The target is 2-C-methyl-D-erythritol 4-phosphate cytidylyltransferase from Actinomycetota.

Target sequence: MLKTYGVILAAGESRRFDADVNKLFYKIKDKELVLYPVETFLNNKSIDEVVIVSSESNKSALENLFKDKYKLTVIEGGSSRQESEYCAIQYLKKIATDDSIVAIHDAARCFLSSELLTNLVETAKKYGSAAPYIDSGKFYNISSNDLNIEKKIVDIQTPQIYKYKELLDGYSHLSDNDINNMVDTTESMYNFNKFKTHVIKGEENNLKITYLSDLNLFESMDK

Starting minibinder sequence: RKRIRFQILREGGVTVIVLLGGTRAPDLTDREREGILAVADRFDEAVPPDDDDASEYYELEFD

This is the structural model for those sequences.
Amino acid sequence: MLKTYGVILAAGESRRFDADVNKLFYKIKDKELVLYPVETFLNNKSIDEVVIVSSESNKSALENLFKDKYKLTVIEGGSSRQESEYCAIQYLKKIATDDSIVAIHDAARCFLSSELLTNLVETAKKYGSAAPYIDSGKFYNISSNDLNIEKKIVDIQTPQIYKYKELLDGYSHLSDNDINNMVDTTESMYNFNKFKTHVIKGEENNLKITYLSDLNLFESMDK
Amino acid sequence: RKRIRFQILREGGVTVIVLLGGTRAPDLTDREREGILAVADRFDEAVPPDDDDASEYYELEFD
Repeated sequence: MLKTYGVILAAGESRRFDADVNKLFYKIKDKELVLYPVETFLNNKSIDEVVIVSSESNKSALENLFKDKYKLTVIEGGSSRQESEYCAIQYLKKIATDDSIVAIHDAARCFLSSELLTNLVETAKKYGSAAPYIDSGKFYNISSNDLNIEKKIVDIQTPQIYKYKELLDGYSHLSDNDINNMVDTTESMYNFNKFKTHVIKGEENNLKITYLSDLNLFESMDK
Repeated sequence: RKRIRFQILREGGVTVIVLLGGTRAPDLTDREREGILAVADRFDEAVPPDDDDASEYYELEFD
């Protein structure tokens, strides 16, 4: 059976969120922020197994939070997003096959919908990859060449989903320079193998929670 | 020097410019936006209107 693995990257810092508050454990509606994407992945029928990539300092707290309640694996990541992805790819080497699907998601994108996650996994199974983009709400009707082609500038989101073989091939030659020059998996995959990620429309509510004020959207949402 | 990376593709007759590398659309200056859109005009010139498979990656440097 083809397996799909969810990888939740949770090794990042939260200083911009609050100087004294760890974003992962901040509670909204009596639930820690990290649990929102964790439950979305665990409860989605398209996801077979979940791995959480933690910082060293948060690992024990995350394990205690999940203990006896959630069936998932906690591993330790590295000093950068790309190092944490690499740790997950190496861990998956023990259990994944070449055709396994791997969905890599930022834990700070707390309000990913189950529908979007399902659509992204289905897209990746069909096209070999998937990532969501979000429109900033602006269209640019600029045509210096009179082609009358509407343009829009959009932001990439996660989950970013690939076949395991492509991830392993792409990250097998990771270097310190490569780590410092790449911000997300789509960029890494293009730079390593010229792999073009298939993109679909994402959701405005799938924003990366970076500041405490970003939670105002959640308080206005009927979730 | 500031570098902005992006992917340009066609979807449903619209040219979609996907910002990469942590750059966000609201944070673009007018100069940066104009530069990115000029590259997209060149993409539109090079890519037939009915070619929905075209996708290219770009990088621009700004002062």

Every structure and binding effect described here is a computational prediction, not a measurement.

Is the starting binder, our first template, improved by the substitutions E11R and Y57R? It appears not; predicted binding worsens greatly. Binder E11 hydrogen-bonds to target Y133, whereas R11 only grazes target H198 and V199. Binder Y57 lies against target Y190 and K196, and R57 keeps only Y190. An arginine may be unwelcome beside the positive K196, but either substitution could be responsible.

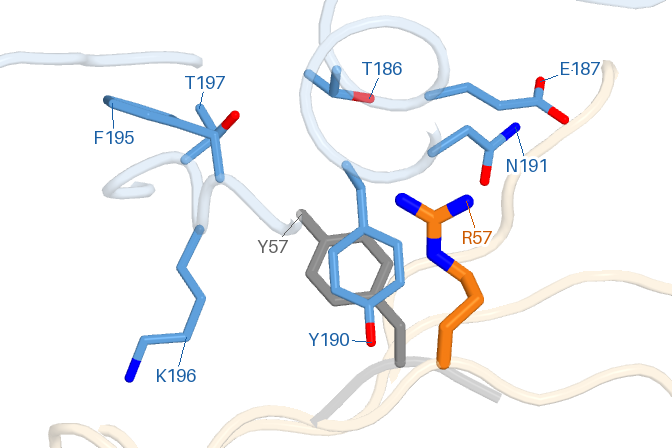
Y57R near target Y190 and K196, with the old side chain gray, the new one orange and target residues blue. In every panel, a dashed line is a polar contact in that particular model; some don't hold up in repeat predictions, and the text doesn't count them.

If V16T and A25V were the only differences from the template, would binding remain the same? No, it is predicted to increase. Threonine resembles valine in shape and touches the same target residues, Y133, K152 and V154. In a binder loop, V25 keeps alanine's backbone hydrogen bond to target D155 and adds packing against I153, V154 and D155. That extra nonpolar contact is the likelier source of the gain. Both substitutions enter the template.

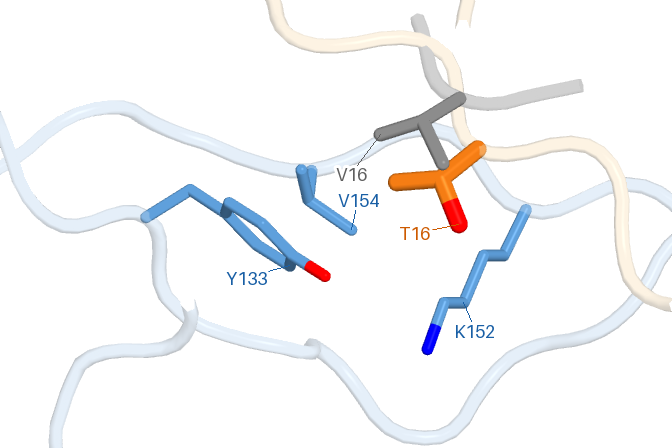
V16T beside target Y133, K152 and V154.

What consequence would you predict for target engagement from R33I, E45L and Y57Q? Probably stronger engagement. On the binder's helix, I33 and L45 give up hydrogen bonds to target Y140 and N145 but still rest against them, and L45 also reaches the nonpolar L147. Binder Q57 preserves tyrosine's packing on target Y190 and K196, while its hydrogen bond moves from the backbone of T197 to that of K194. All three are carried forward, their separate contributions unknown.

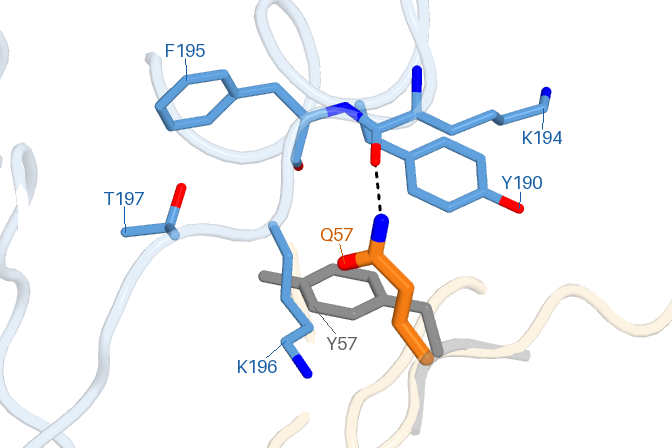
Y57Q with target Y190, K194, K196 and T197.

Is complex formation favoured or disfavoured by G21N, G22L and D44L? Strongly disfavoured in the prediction, which finds no reliable placement for the binder. In the template, the backbone of G21 hydrogen-bonds to target T186, G22 skims target V183 and E187, and D44 forms a salt bridge with target K151. Leucine cannot make that bridge, and the loop may need glycine's small size and flexibility.

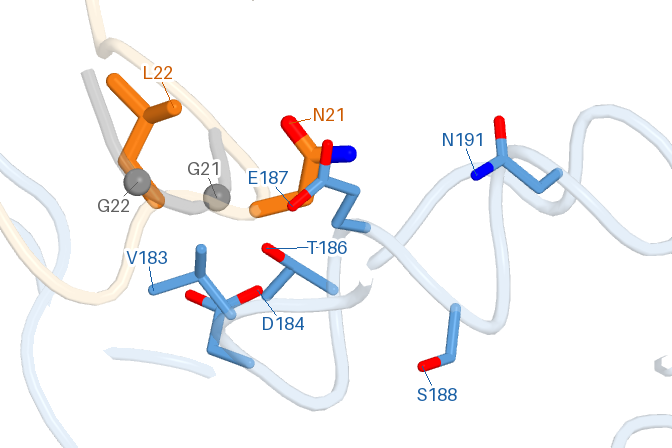
G21N and G22L, laid onto the template's pose, near target V183, T186 and E187.

Is the binder improved by L19F, R24Y and V25G? It appears not; modelled binding is far worse, and the pose becomes uncertain. Template L19 packs against target I153 and pairs backbones with V154, R24 forms a salt bridge with D155, and V25 covers all three. Tyrosine removes the charge, glycine removes the packing side chain, and phenylalanine may crowd the paired strands.

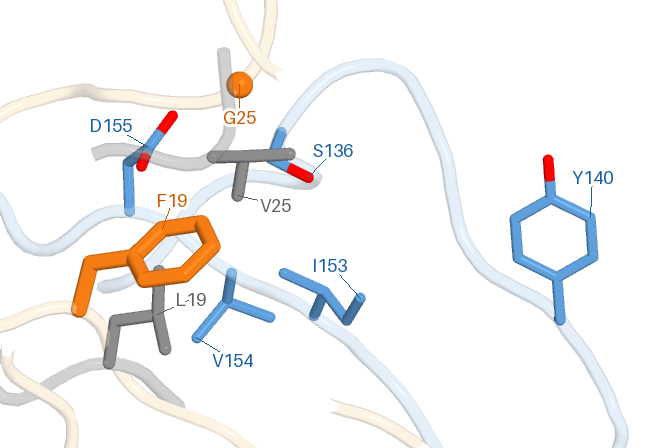
L19F and V25G by target I153, V154 and D155.

Would binding stay the same if only G13L and L37R were introduced? No, it is expected to fall sharply. Binder L13 gains a backbone hydrogen bond with target E150, where glycine merely brushed I149. However, binder L37 sits against target Y140 and K151, while R37 hardly reaches I142 and K151. Replacing nonpolar packing with a positive charge near a lysine plausibly outweighs the new bond.

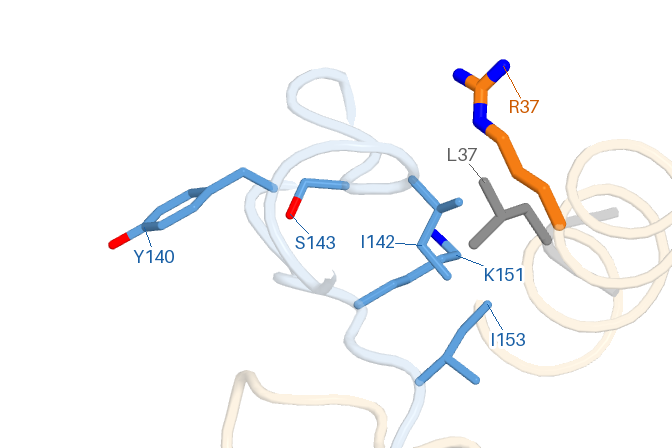
L37R among target Y140, I142 and K151.

How should R5K and L28N affect target engagement? Engagement probably weakens. Binder K5 retains arginine's salt bridge with target E187 and its packing on Y190, but loses the hydrogen bond to N191. Binder L28 leans on target I153, whereas N28 makes no lasting contact. A polar amide is a poor partner for isoleucine, which may explain the decline.

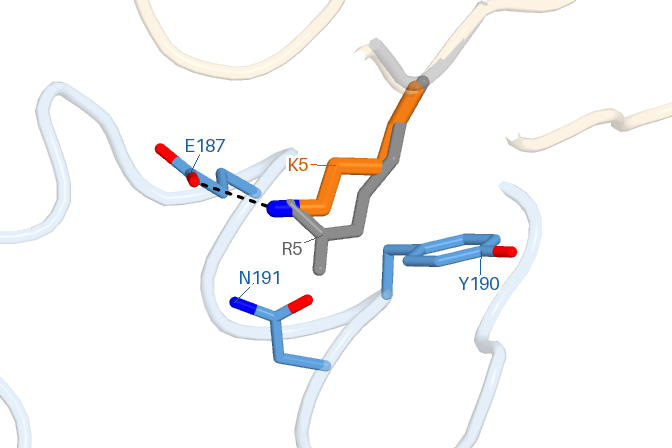
R5K facing target E187, Y190 and N191.

Do L37E and L45F favour or disfavour the complex? They are predicted to disfavour it heavily, leaving no dependable pose. Template L37 lies on target Y140 and K151, and L45 on N145 and L147. Glutamate might seem a match for K151, but burying its charge against Y140 could be costly. The bulkier F45 may also contribute.

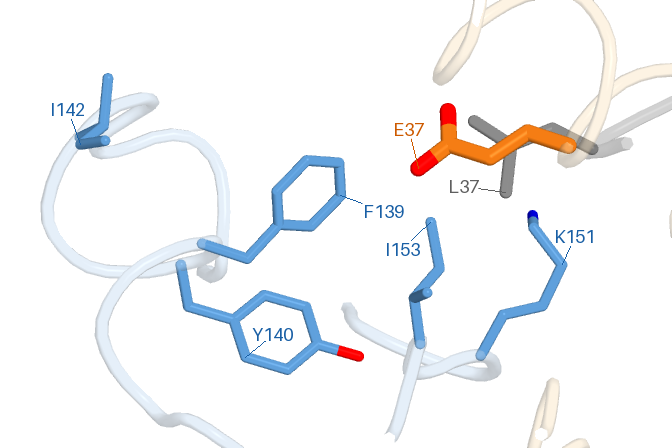
L37E near target Y140 and K151.

Do R5H, V25R and D44I improve the binder? It appears not; computed binding worsens. Binder H5 hydrogen-bonds to target E187 and N191 but lacks arginine's salt bridge. R25 scarcely meets target D155 despite the opposite charge, and valine's packing on I153 and V154 disappears. Binder I44 adds contact with target L147 but forfeits the bridge to K151, and nearby binder D41 loses hydrogen bonds too.

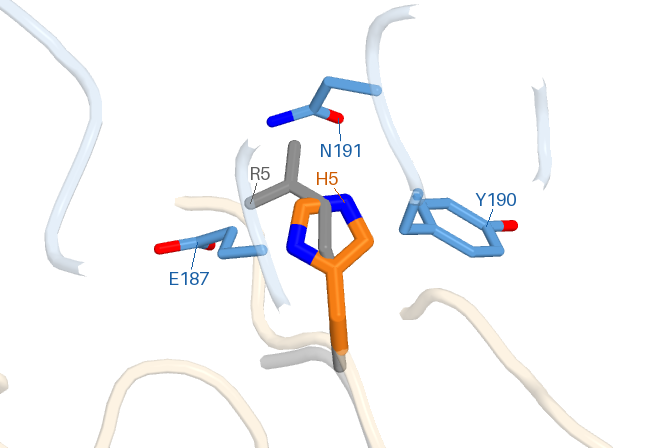
R5H alongside target E187, Y190 and N191.

If R5Q and Y58F were the only differences from the template, would binding remain the same? Yes, it is predicted to stay about the same. Binder Q5 still packs on target E187 and Y190 and hydrogen-bonds to N191, suggesting that the salt bridge here is dispensable. Binder Y58 only grazes target Y190, so little is lost when F58 makes no stable contact. The template is unchanged.

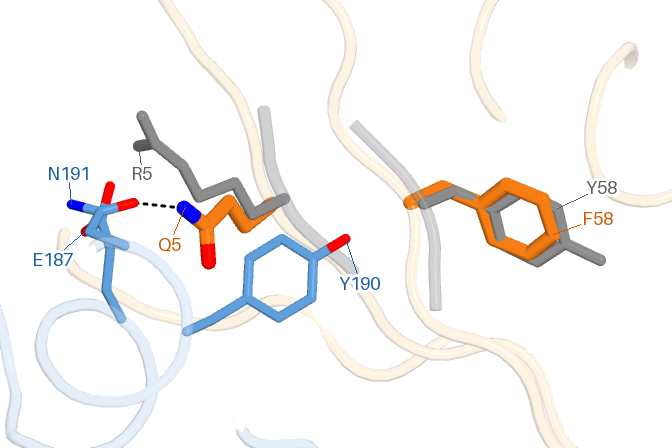
R5Q and Y58F near target E187, Y190 and N191.

What would V18F, I33L and D41E do to target engagement? They probably weaken it greatly. Binder F18 keeps valine's contact with target V154 but trades Y133 for I156, and L33 still rests on target Y140. The clearest loss is at binder D41, which hydrogen-bonds to target S143, S144 and N145 and forms a salt bridge with K151. E41 has only glancing contacts, so one extra carbon seems enough to misplace the carboxylate.

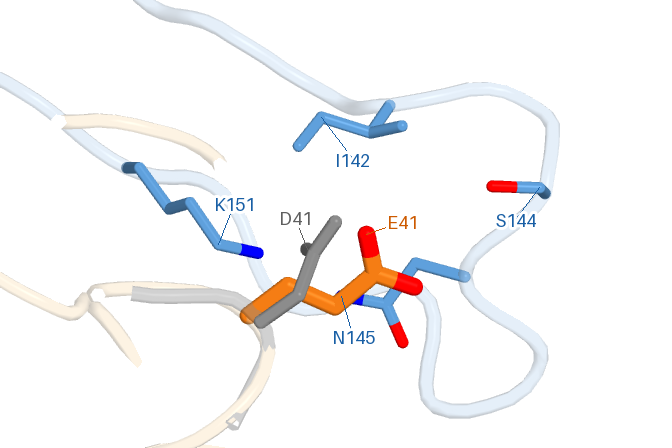
D41E, with the old binder laid onto the new pose, by target S144, N145 and K151.

Is complex formation favoured or disfavoured by Q7N and L37F? It is strongly disfavoured in the model. The shorter binder N7 loses glutamine's hydrogen bond to the backbone of target T197. Binder F37 keeps leucine's contacts with target Y140 and K151 and adds I153. These contacts do not readily explain so large a drop, though the ring may shift the helix.

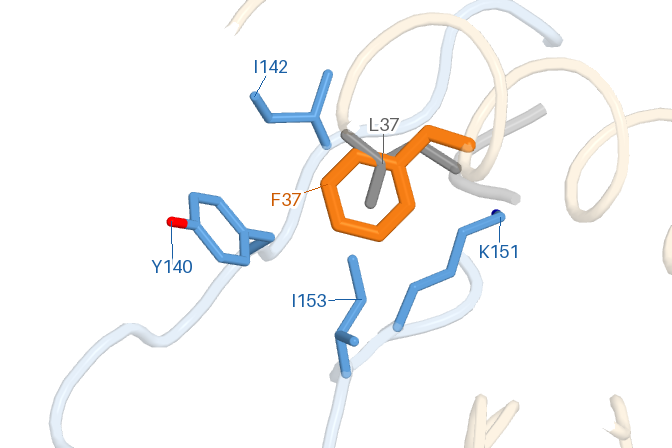
L37F among target Y140, K151 and I153.

Is the binder improved by I33L and S55Q? It appears not; predicted binding declines. Binder L33 loses isoleucine's packing on target Y140 and just brushes I153. Binder Q55 gains contacts with target H198 and V199 but keeps only the backbone one of serine's two hydrogen bonds to K196. Because L33 did reach Y140 in an earlier round, leucine alone may not explain that lost contact.

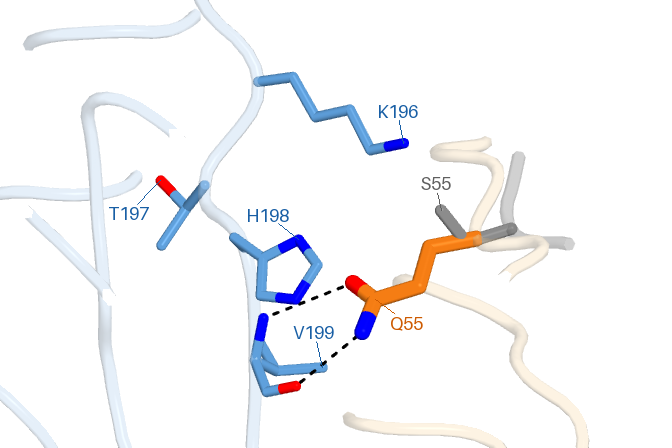
S55Q beside target K196, H198 and V199.

With only G21R and A40L changed, would binding remain the same? No, it is expected to decrease greatly, and no convincing pose emerges. Template G21 bonds to target T186 through its backbone, and A40 sits against target K151. Both are small residues close to the target, so larger side chains may not fit.

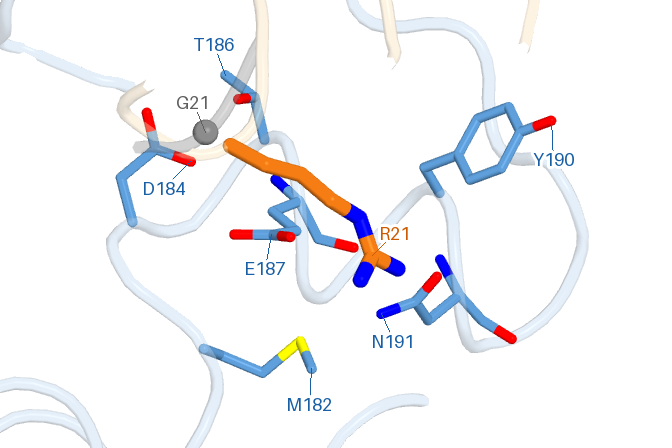
G21R, laid onto the template's pose, near target D184, T186 and E187.

What is the likely consequence of R5L and T16V for target engagement? Probably stronger engagement. Binder L5 keeps only the packing on target Y190, while binder R3 takes over the salt bridge with E187 and the hydrogen bond to N191. The restored V16 touches target Y133 and K152, though not V154, and binder L19 gains backbone pairing with target I156. The gain may reflect this division of labour between L5 and R3. Both substitutions are kept.

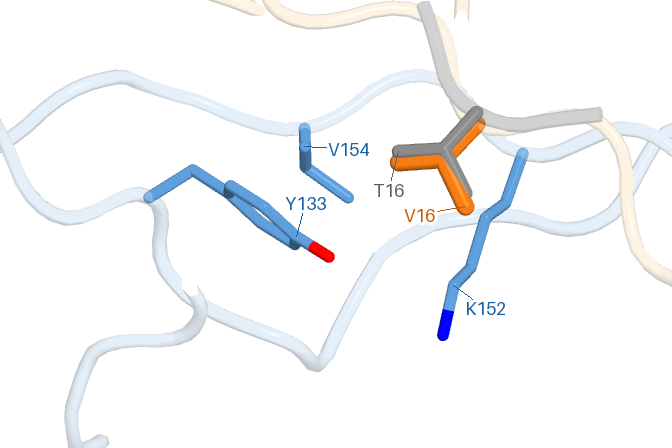
T16V beside target Y133, K152 and V154.

That round gives the best design overall, predicted to bind far better than the start through a confidently modelled interface. It carries R5L, A25V, R33I, E45L and Y57Q.

Final sequence: RKRILFQILREGGVTVIVLLGGTRVPDLTDREIEGILAVADRFDLAVPPDDDDASEQYELEFD

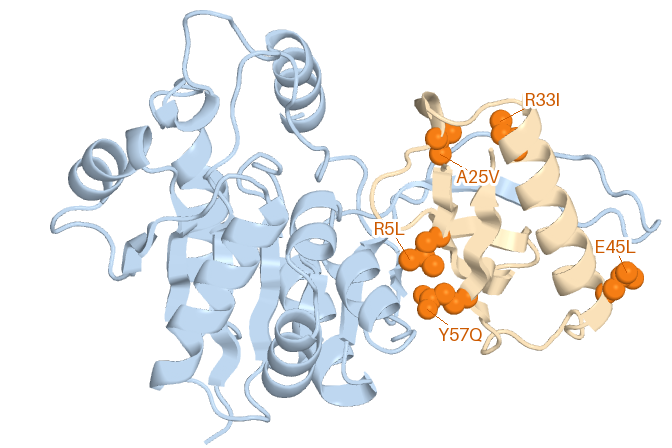
The final complex, with the target pale blue, the binder pale orange and side chains that differ from the start as orange spheres.

What does this target want from a binder? The predictions favour a strand, binder residues 15 to 19, that pairs backbones with target E150, K152, V154 and I156. Around it they favour medium-sized nonpolar side chains: L19, V25 and L28 on target I153, I33 and L37 on Y140, L45 on L147, and L5 on Y190. The favoured polar partners are D41 for target S143, S144 and K151, D44 for K151, R3 for E187 and N191, Q7 for the T197 backbone, and S55 and Q57 around K196.

Since every round combines substitutions, individual preferences remain inferences. Within that limit, the predictions favour keeping binder G21, G22 and A40 small, and avoiding charge or an aromatic ring at 37, glycine or arginine at 25, a longer acid at 41 and a nonpolar residue at 44.